# Substitutions in a nanobody against a Flavobacteriia cupin protein

An exposed phenylalanine, set on a strand just after a loop tyrosine, was the landmark of this largely hydrophobic site. The target was a quercetin 2,3-dioxygenase C-terminal cupin domain-containing protein from Flavobacteriia, and the binder was a 122-residue nanobody. All structures and outcomes below were computed, and none was checked by experiment.

Target sequence: MHNDLALDVITFKVANSYKTNYETKENDSNKLIHRAYFKSNVLIVSDAISKDYSQIDTFVIYICTEVFVKVLLENKEYELAMGETILIPASIKKLELVPEKKSKLLEVYL

Starting nanobody: EVQLQASGGGFVQPGGSLRLSCAASGATSNVLVMGWFRQAPGKEREFVSAILVGRIDIHYYADSVKGRFTISRDNSKNTVYLQMNSLRAEDTATYYCAWLIIDRDFNLYDYWGQGTQVTVSS

Here is the predicted structure of the unmutated complex.
């Protein structure tokens, strides 16, 4: 019998406010500049967003860069505040991102 | 600028062990991820293991290597290791280390080593 994978929140110290001026579509993943094997997107979260990572065989990292977002998965709720990072294990394929007000995340995966 | 050097590969029989090393030179502050990836001939590169760096490091493993591989780093935080035990033929690949660095403005930078060959055969 295997236990569920544990999710951990890691806090990064943030010194300054973050400003980006990309052409972005709200509540969708917006591609940043391409990097070799790490894929990164910016998400402007103004409404609840459902994510389905069934086509991704690795972990996903979220970094909250503005305000905060709740991450809902497997009937659990995690708060991700500005400057915080959460790793989503590869075994978790579906989740929801729920804002209280317009928030910003970086989404990083392989 | 970070430069990564992967080493420690070689030939080993099934059931054997190898320890890979990834040494970094240059500025290493603000590291988010230290990872190991592998690519077998004719296949896409796949994730093996990573350390998510923070107040407490989190160690993550692909399902195919859990319980057999252990990722670690030294006290200087400029060398990452992958201890590979109970090696199988399907572990044969070129192993690459990669670091993901994030700056104060949340810009992401990835750095990759040249790779080290691991061959498991009888």
């Amino acid at each position: 019998m295997h236990n569920d994978l544990a999710l951990d929140v890691i806090t990064f110290k943030v010194a300054n406010s973050y400003k980006t001026n990309y052409e972005t579509k709200e509540n969708d993943s917006n591609k940043l500049i391409h990097r070799a094997y790490f894929k990164s997107n910016v998400l402007i979260v103004s409404d609840a967003i459902s994510k389905d990572y069934s086509q991704i065989d690795t972990f996903v990292i979220y970094i909250c860069t503005e305000v905060f977002v709740k991450v809902l998965l497997e009937n659990k709720e995690y708060e991700l505040a500005m400057g915080e990072t959460i790793l989503i294990p590869a075994s978790i394929k579906k989740l929801e991102l729920v804002p209280e007000k317009k928030s910003k995340l970086l989404e990083v995966y392989l | 600028e970070v430069q990564l050097q992967a080493s420690g590969g070689g030939f080993v029989q099934p059931g054997g062990s190898l320890r890979l090393s990834c040494a970094a030179s240059g500025a290493t502050s603000n590291v988010l991820v230290m990872g190991w990836f592998r690519q077998a001939p004719g296949k896409e590169r796949e994730f093996v293991s990573a350390i998510l760096v923070g107040r407490i490091d989190i160690h993550y493993y692909a399902d195919s290597v859990k319980g057999r591989f252990t990722i670690s780093r030294d006290n200087s935080k400029n060398t990452v290791y992958l201890q590979m035990n109970s090696l199988r033929a399907e572990d044969t690949a070129t192993y690459y280390c990669a670091w993901l660095i994030i700056d104060r403005d949340f810009n992401l930078y990835d750095y990759w080593g040249q790779g080290t060959q691991v061959t498991v055969s009888s």

Residues were numbered sequentially along each chain, without an antibody numbering scheme. Initially, the binder's framework residues F37, R45, F47, Y60 and W112 lay across target Y37, F38, F59, L87 and L110, while its CDR2 and CDR3 loops added further contacts. Every substitution was in the binder. Each mutant was made from the best design so far, the working design, and replaced it only if predicted to bind better.

## I102L, R104E and D110S

Of these CDR3 residues, I102 grazed target I63, R104 had no steady partner, and D110 rested against target F38. Carrying all three substitutions, the binder was predicted to bind worse than the working design. It could not be placed reliably on the target, and no single change could be blamed.

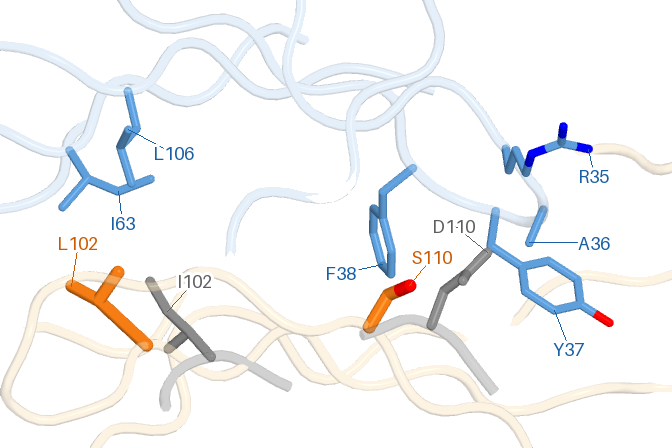
D110S and I102L near target R35, F38, I63 and L106, with old side chains gray, new ones orange and target residues blue. Throughout, dashed lines are the polar contacts of just the one model drawn; the text counts only contacts that most of the models share.

## L32A

L32, in the binder's CDR1, only brushed target I63 and T85. For predicted binding, L32A was detrimental. No dependable pose emerged, perhaps because a methyl group was too short to reach a surface that leucine had only just met.

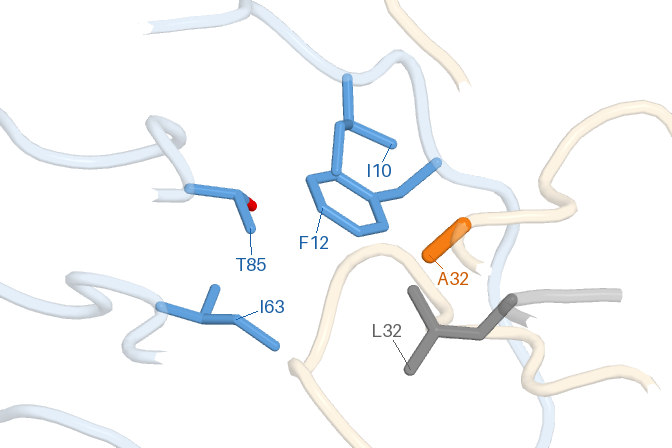
L32A near target F12, I63 and T85.

## D105N

D105, in CDR3, made no lasting contact with the target. Benchmarked against the working design, the D105N mutant ranked about equally for predicted binding and was not kept. Asparagine also found no partner, suggesting that this negative charge mattered little.

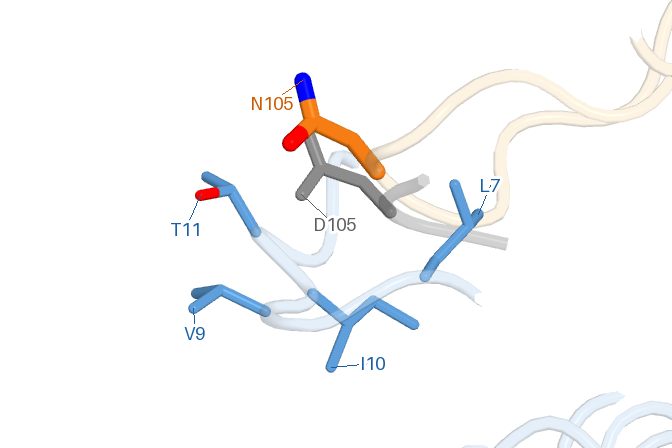
D105N near target L7, V9, I10 and T11, with the old binder laid onto the new pose.

## L32F

This substitution put an aromatic ring in place of the leucine that skimmed target I63 and T85. Carrying L32F, the binder was predicted to bind better, and it became the working design.

F32 settled against target I61, I63 and T85. The pose shifted, bringing binder Y96 onto target Y37 and A98 onto Y37 and F38, while D110 left F38. The broad ring probably covered the branched side chains of these strands more fully than leucine could.

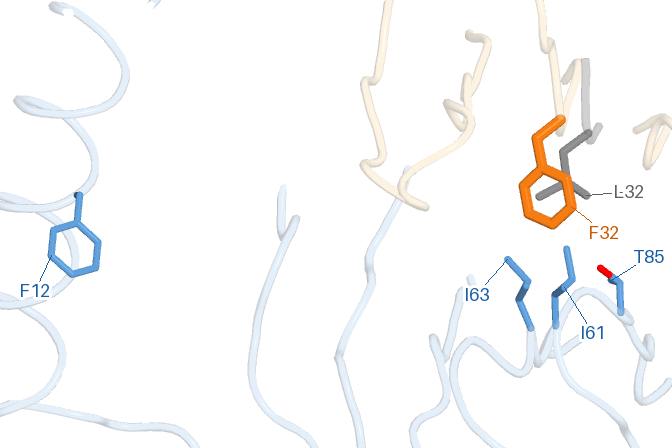
L32F beside target I61, I63 and T85.

## N30R

N30, in CDR1, had no steady hold on the target. For predicted binding, N30R was strongly detrimental. Arginine made no lasting contact either, yet the binder moved, separating its V33 from target F38 and its F37 from target Y37. Direct contacts did not explain why.

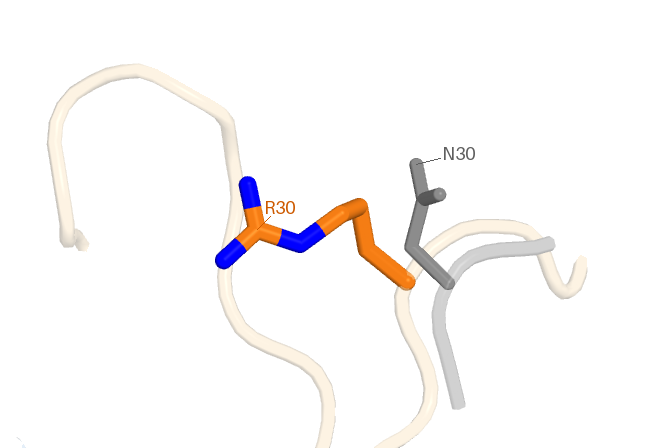
N30R, with the old binder laid onto the new pose and no target residue close enough to draw.

## I56G

I56, in CDR2, likewise lacked a stable partner. Against the working design, the I56G mutant ranked far lower for predicted binding. Glycine made no steady contact, but in the altered pose binder F32 lost target T85 and V33 lost F38. Glycine loosens a backbone, so an indirect effect was possible, presumably one that depended on the surrounding residues.

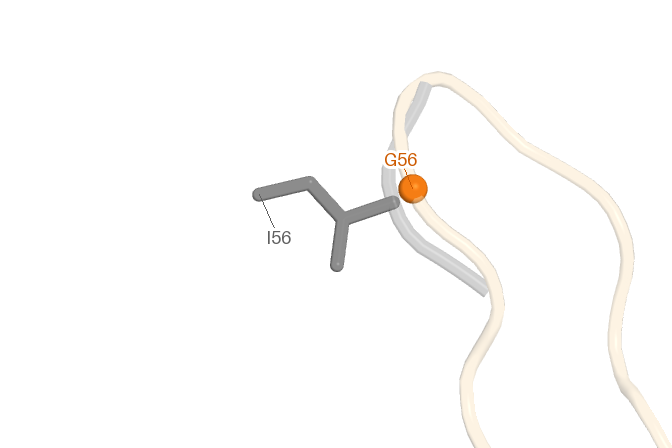
I56G, with the old binder laid onto the new pose and no target residue within drawing range.

## F32T

The binder's F32 lay against target I61, I63 and T85. With F32T, the binder was expected to bind far worse than the working design. It had no trustworthy pose. Threonine, short and partly polar, probably could not cover this patch, much as alanine had not.

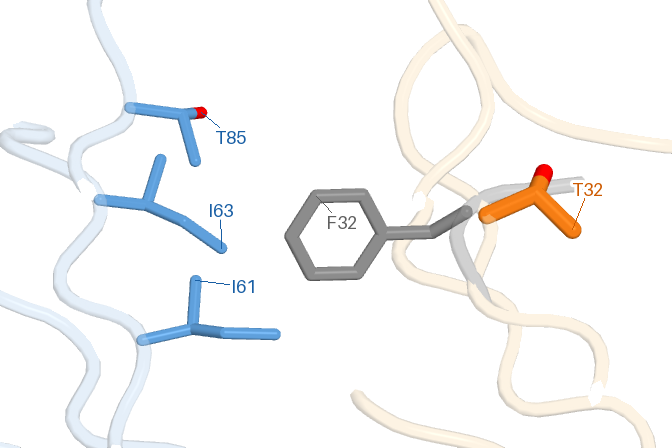
F32T near target I61, I63 and T85, with the mutant laid onto the earlier pose.

## A98M, L100M, I102Y and L108Y

Along CDR3, A98 touched target Y37 and F38, L100 met F38 and V108, I102 grazed I63 and L106, and L108 leaned on L106. For predicted binding, the four substitutions together were strongly detrimental. The complex could not be modelled with confidence. Longer or bulkier side chains may have crowded the interface, though their separate effects were unknown.

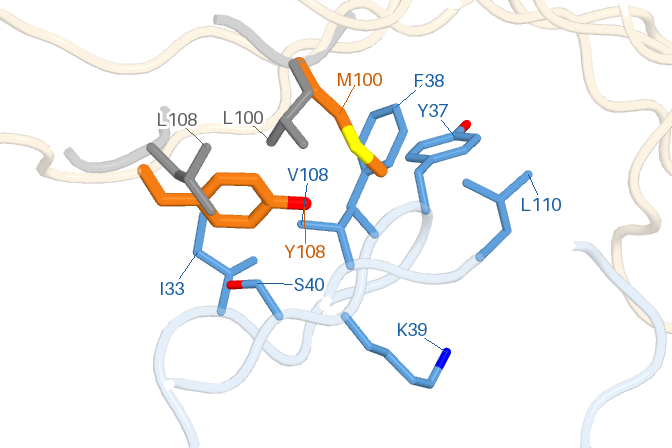
L108Y and L100M near target I33, F38, S40 and V108, with the mutant laid onto the earlier pose.

## F32W, M34A and F106W

In CDR1, F32 covered target I61, I63 and T85, while M34 had no steady contact. F106, in CDR3, lay on target I63 and T65. Benchmarked against the working design, this mutant ranked higher for predicted binding and took its place.

W32 retained the phenylalanine's partners, reached target V108 and hydrogen-bonded to T85. W106 lay against target T65 and M82, and A34 stayed out of contact. The larger rings plausibly buried more surface, but none of the three substitutions was tested alone.

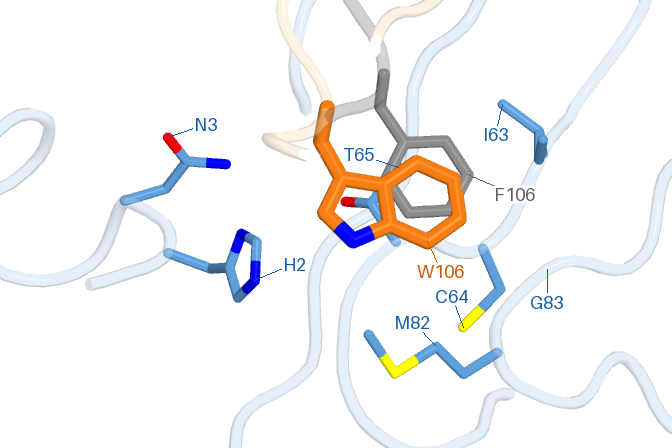
F106W near target I63, T65, M82 and G83.

## R104H

R104, in CDR3, had no persistent partner on the target. Carrying R104H, the binder was predicted to bind much like the working design, which stayed unchanged. Histidine was equally unengaged, so the arginine's positive charge appeared dispensable.

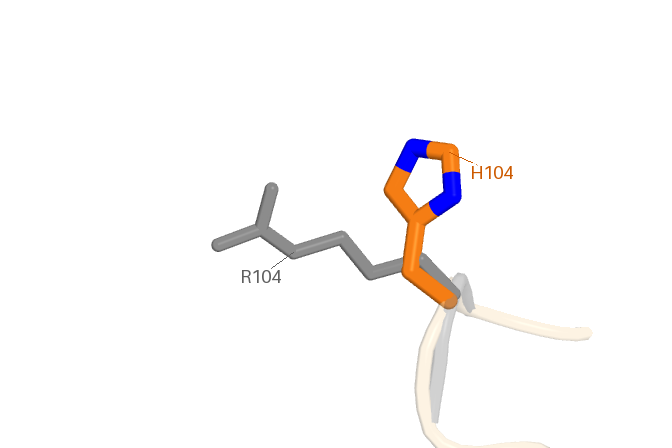
R104H, with the old binder laid onto the new pose and no target residue near enough to show.

## L100Y

The binder's L100 sat against target F38 and V108. For predicted binding, L100Y was strongly detrimental.

Tyrosine touched target F38 and L110 and hydrogen-bonded to the backbone of Y37. However, the pose shifted: binder W32 lost its hydrogen bond to T85, and V33 and F37 both left target F38. The ring probably fitted leucine's space poorly, gaining a local bond at the expense of packing elsewhere.

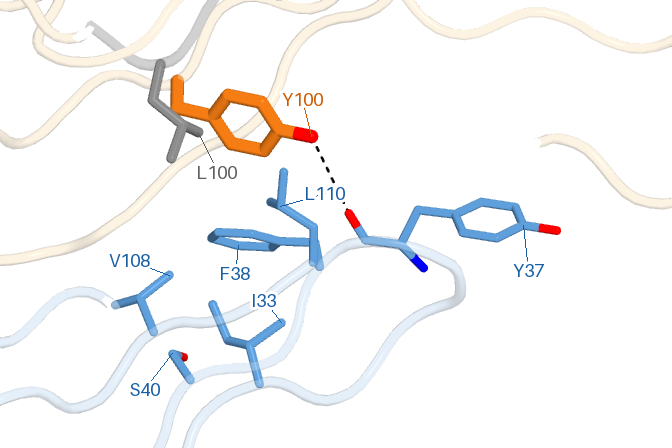
L100Y among target Y37, F38, V108 and L110.

## W32L, A34M, R104E and L108V

W32 spanned target I61, I63, T85 and V108, with a hydrogen bond to T85, and binder L108 touched target I33 and L106. A34 and R104 had no steady partners. Compared with the working design, the mutant ranked far lower for predicted binding.

In a displaced pose, binder L32 held only target I63, V108 met S40, E104 brushed V14, and M34 remained unengaged. Loss of the ring at position 32 was a likely contributor, in keeping with the earlier single substitutions.

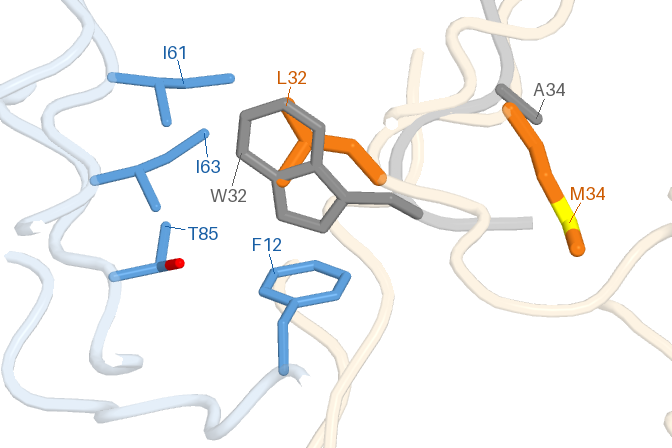
W32L and A34M near target I61, I63 and T85, with the old binder laid onto the new pose.

## W32L, A34M, R104E and W106Y

Here the same changes to W32, on the target's I61–I63–T85 patch, and to the unengaged A34 and R104 were paired with replacement of W106, which touched target T65 and M82. So altered, the binder was predicted to bind far worse.

The pose moved again. Binder L32 merely skimmed target I10, I63 and T85, E104 grazed K13 and V14, and Y106 lay on I63 and T65. The similar outcomes of these two mutants cast suspicion on their shared substitutions without singling one out.

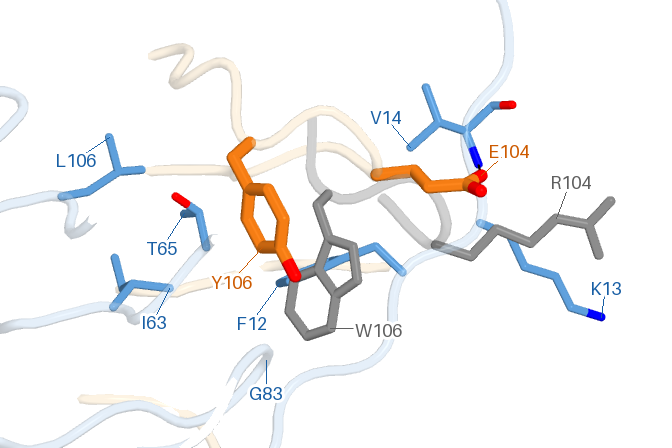
W106Y and R104E near target K13, V14, I63 and T65, with the old binder laid onto the new pose.

## V31I, W32F, L52I and I56G

W32 covered target I61, I63, T85 and V108 and hydrogen-bonded to T85, while L52, in CDR2, touched I61, T85 and L87. Binder V31 and I56 made no steady contact. For predicted binding, the combination was beneficial, and it became the working design.

F32 kept target I61, I63 and T85, and I52 kept I61 and L87, while I31 and G56 had no partners. Binder W106 exchanged target M82 for I63. The contacts did not explain the gain, but the tryptophan's hydrogen bond was evidently not essential. I56G, so costly alone in an earlier background, was tolerated in this company.

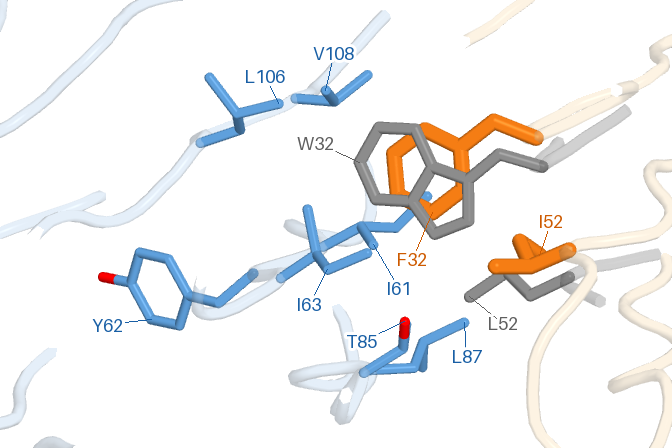
W32F and L52I beside target I61, I63, T85 and L87.

## F32Y, L100Y, L108T and Y109F

F32 rested on target I61, I63 and T85. In CDR3, L100 met target F38 and V108, L108 touched L106, and Y109 grazed I33. Benchmarked against the working design, this mutant ranked lower for predicted binding.

The binder shifted, leaving Y32 without steady contact. Y100 lay against target I33, F38, S40 and V108 and hydrogen-bonded to S40, T108 met target L32 and L106, and F109 still grazed I33. New contacts at position 100 apparently could not offset the loss of packing at position 32.

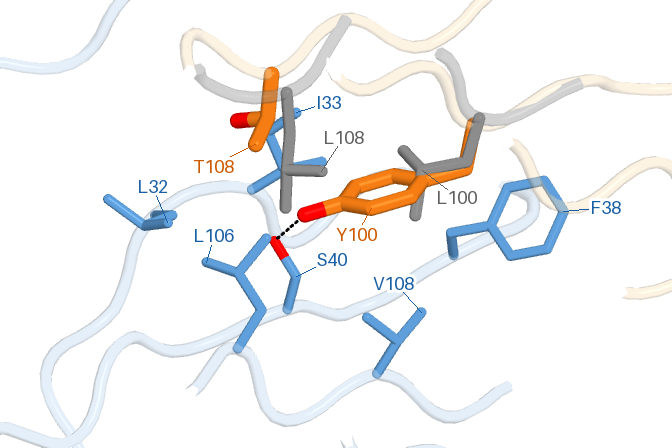
L100Y and L108T near target F38, S40, L106 and V108, with the old binder laid onto the new pose.

## F32Y, I52G, I58R and D110T

F32 covered target I61, I63 and T85, while in CDR2 I52 touched I61 and L87, and I58 touched L87. Binder D110 now lay against target I33 and formed a salt bridge with R35. Carrying these substitutions, the binder was expected to bind far worse. No reliable pose was found. Removing both isoleucines and the acidic partner of R35 could account for this, as could the added hydroxyl at position 32.

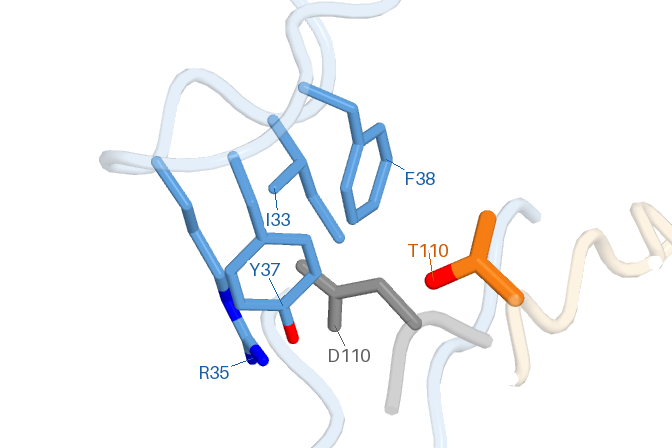
D110T near target I33, R35, Y37 and F38.

## I52V, L100V and L108V

Binder I52 touched target I61 and L87, L100 touched F38 and V108, and L108 touched L106. For predicted binding, shortening all three to valine was strongly detrimental. In a shifted pose, binder V52 lost target L87 and V100 lost target V108, although position 108 still reached L106. Hydrophobic character without sufficient length seemed inadequate.

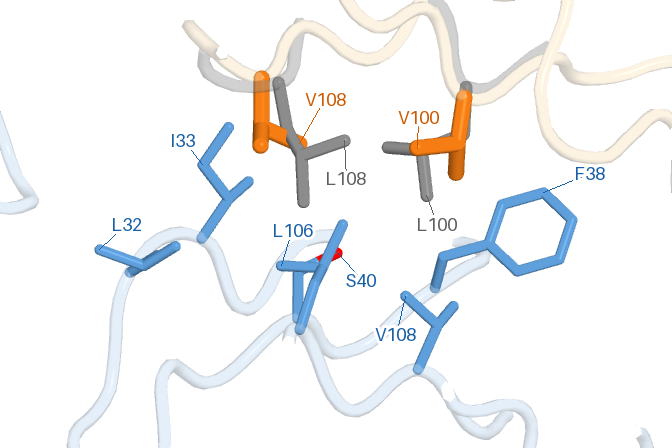
L108V and L100V near target F38, L106 and V108.

## I52A, L100K, L108F and Y109F

Binder I52 bridged target I61 and L87, L100 bridged F38 and V108, L108 met L106, and Y109 brushed I33. Set against the working design, the mutant ranked far lower for predicted binding.

A52 reached only target I61, K100 lay along F38, S40 and V108, F108 kept L106, and F109 lost contact. The pose changed, breaking the salt bridge between binder D110 and target R35. A charge beside nonpolar residues and a gap at L87 were both plausible costs.

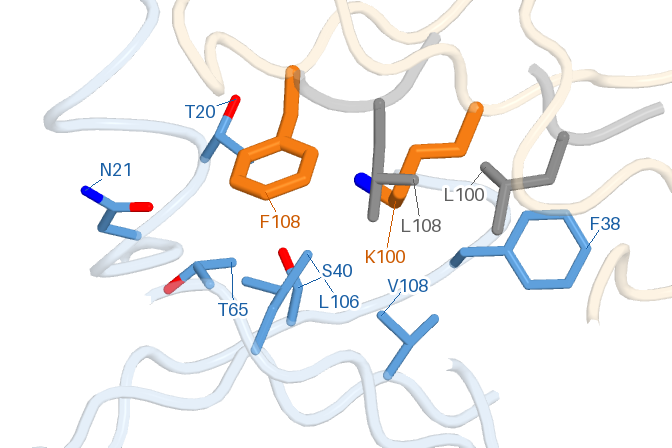
L108F and L100K near target F38, S40, L106 and V108.

## A50D, I58H, A98P and L100H

In CDR2, A50 grazed target F59 and I58 touched L87. In CDR3, A98 met target Y37 and F38, and L100 met F38 and V108. With these substitutions, the binder was predicted to bind far worse. Its placement was uncertain. Polar groups facing hydrophobic surface, or a proline distorting the base of CDR3, might have been responsible.

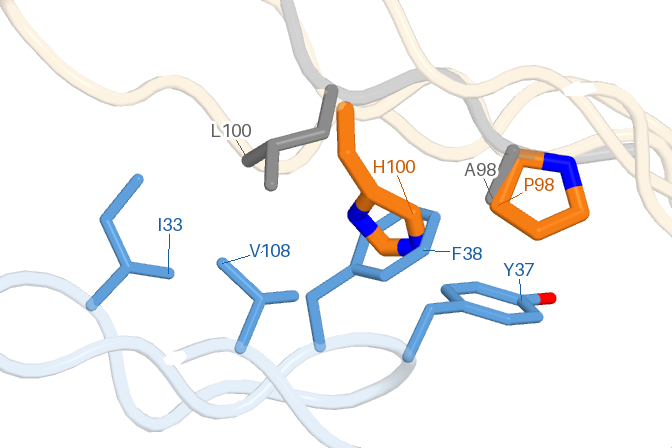
L100H and A98P near target Y37, F38 and V108, with the mutant laid onto the earlier pose.

## The resulting design

The best design carried V31I, L32F, M34A, L52I, I56G and F106W. It was predicted to bind far better than the starting nanobody, and its interface was modelled with confidence.

Final nanobody: EVQLQASGGGFVQPGGSLRLSCAASGATSNIFVAGWFRQAPGKEREFVSAIIVGRGDIHYYADSVKGRFTISRDNSKNTVYLQMNSLRAEDTATYYCAWLIIDRDWNLYDYWGQGTQVTVSS

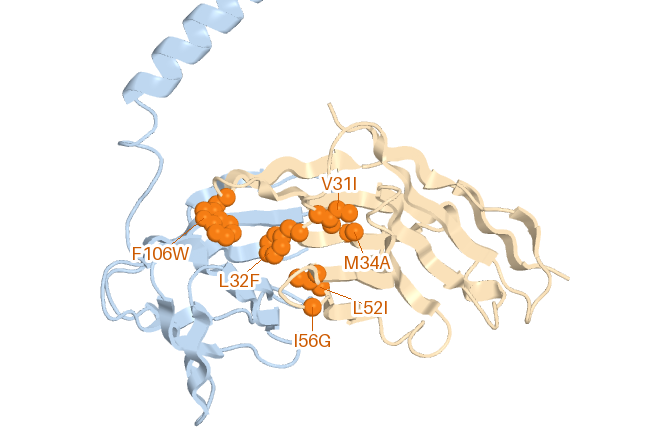
The final complex, with the target pale blue, the binder pale orange and side chains that differ from the start shown as orange spheres.

## What the predictions favored

The predictions favored a large, mostly nonpolar ring at binder position 32, over target I61, I63 and T85. Phenylalanine had the clearest support, and tryptophan also served. Smaller residues fared worse, as did both combinations containing tyrosine there.

Around target Y37 and F38, the favored arrangement was a small A98 and a leucine at position 100, supported by binder V33, F37, R45, Y96 and W112. Every mutant replacing L100 ranked lower, although only tyrosine was tried alone. Binder F47 and Y60 provided aromatic cover for target F59.

Elsewhere, the best model placed full-length aliphatic side chains at binder positions 52 and 58 against target L87, and at 108 against L106. An aromatic residue at 106 covered target I63 and T65, and an aspartate at 110 paired with R35. These preferences rested on contacts and combined substitutions, so they were less certain.

The predictions argued against shortening the hydrophobic side chains of the interface, burying polar groups among them, or accepting a new hydrogen bond that displaced the binder. Positions 104 and 105 tolerated mild changes, but lack of contact was no guarantee of freedom: arginine at 30 was disfavored, and the effect of glycine at 56 appeared to depend on context.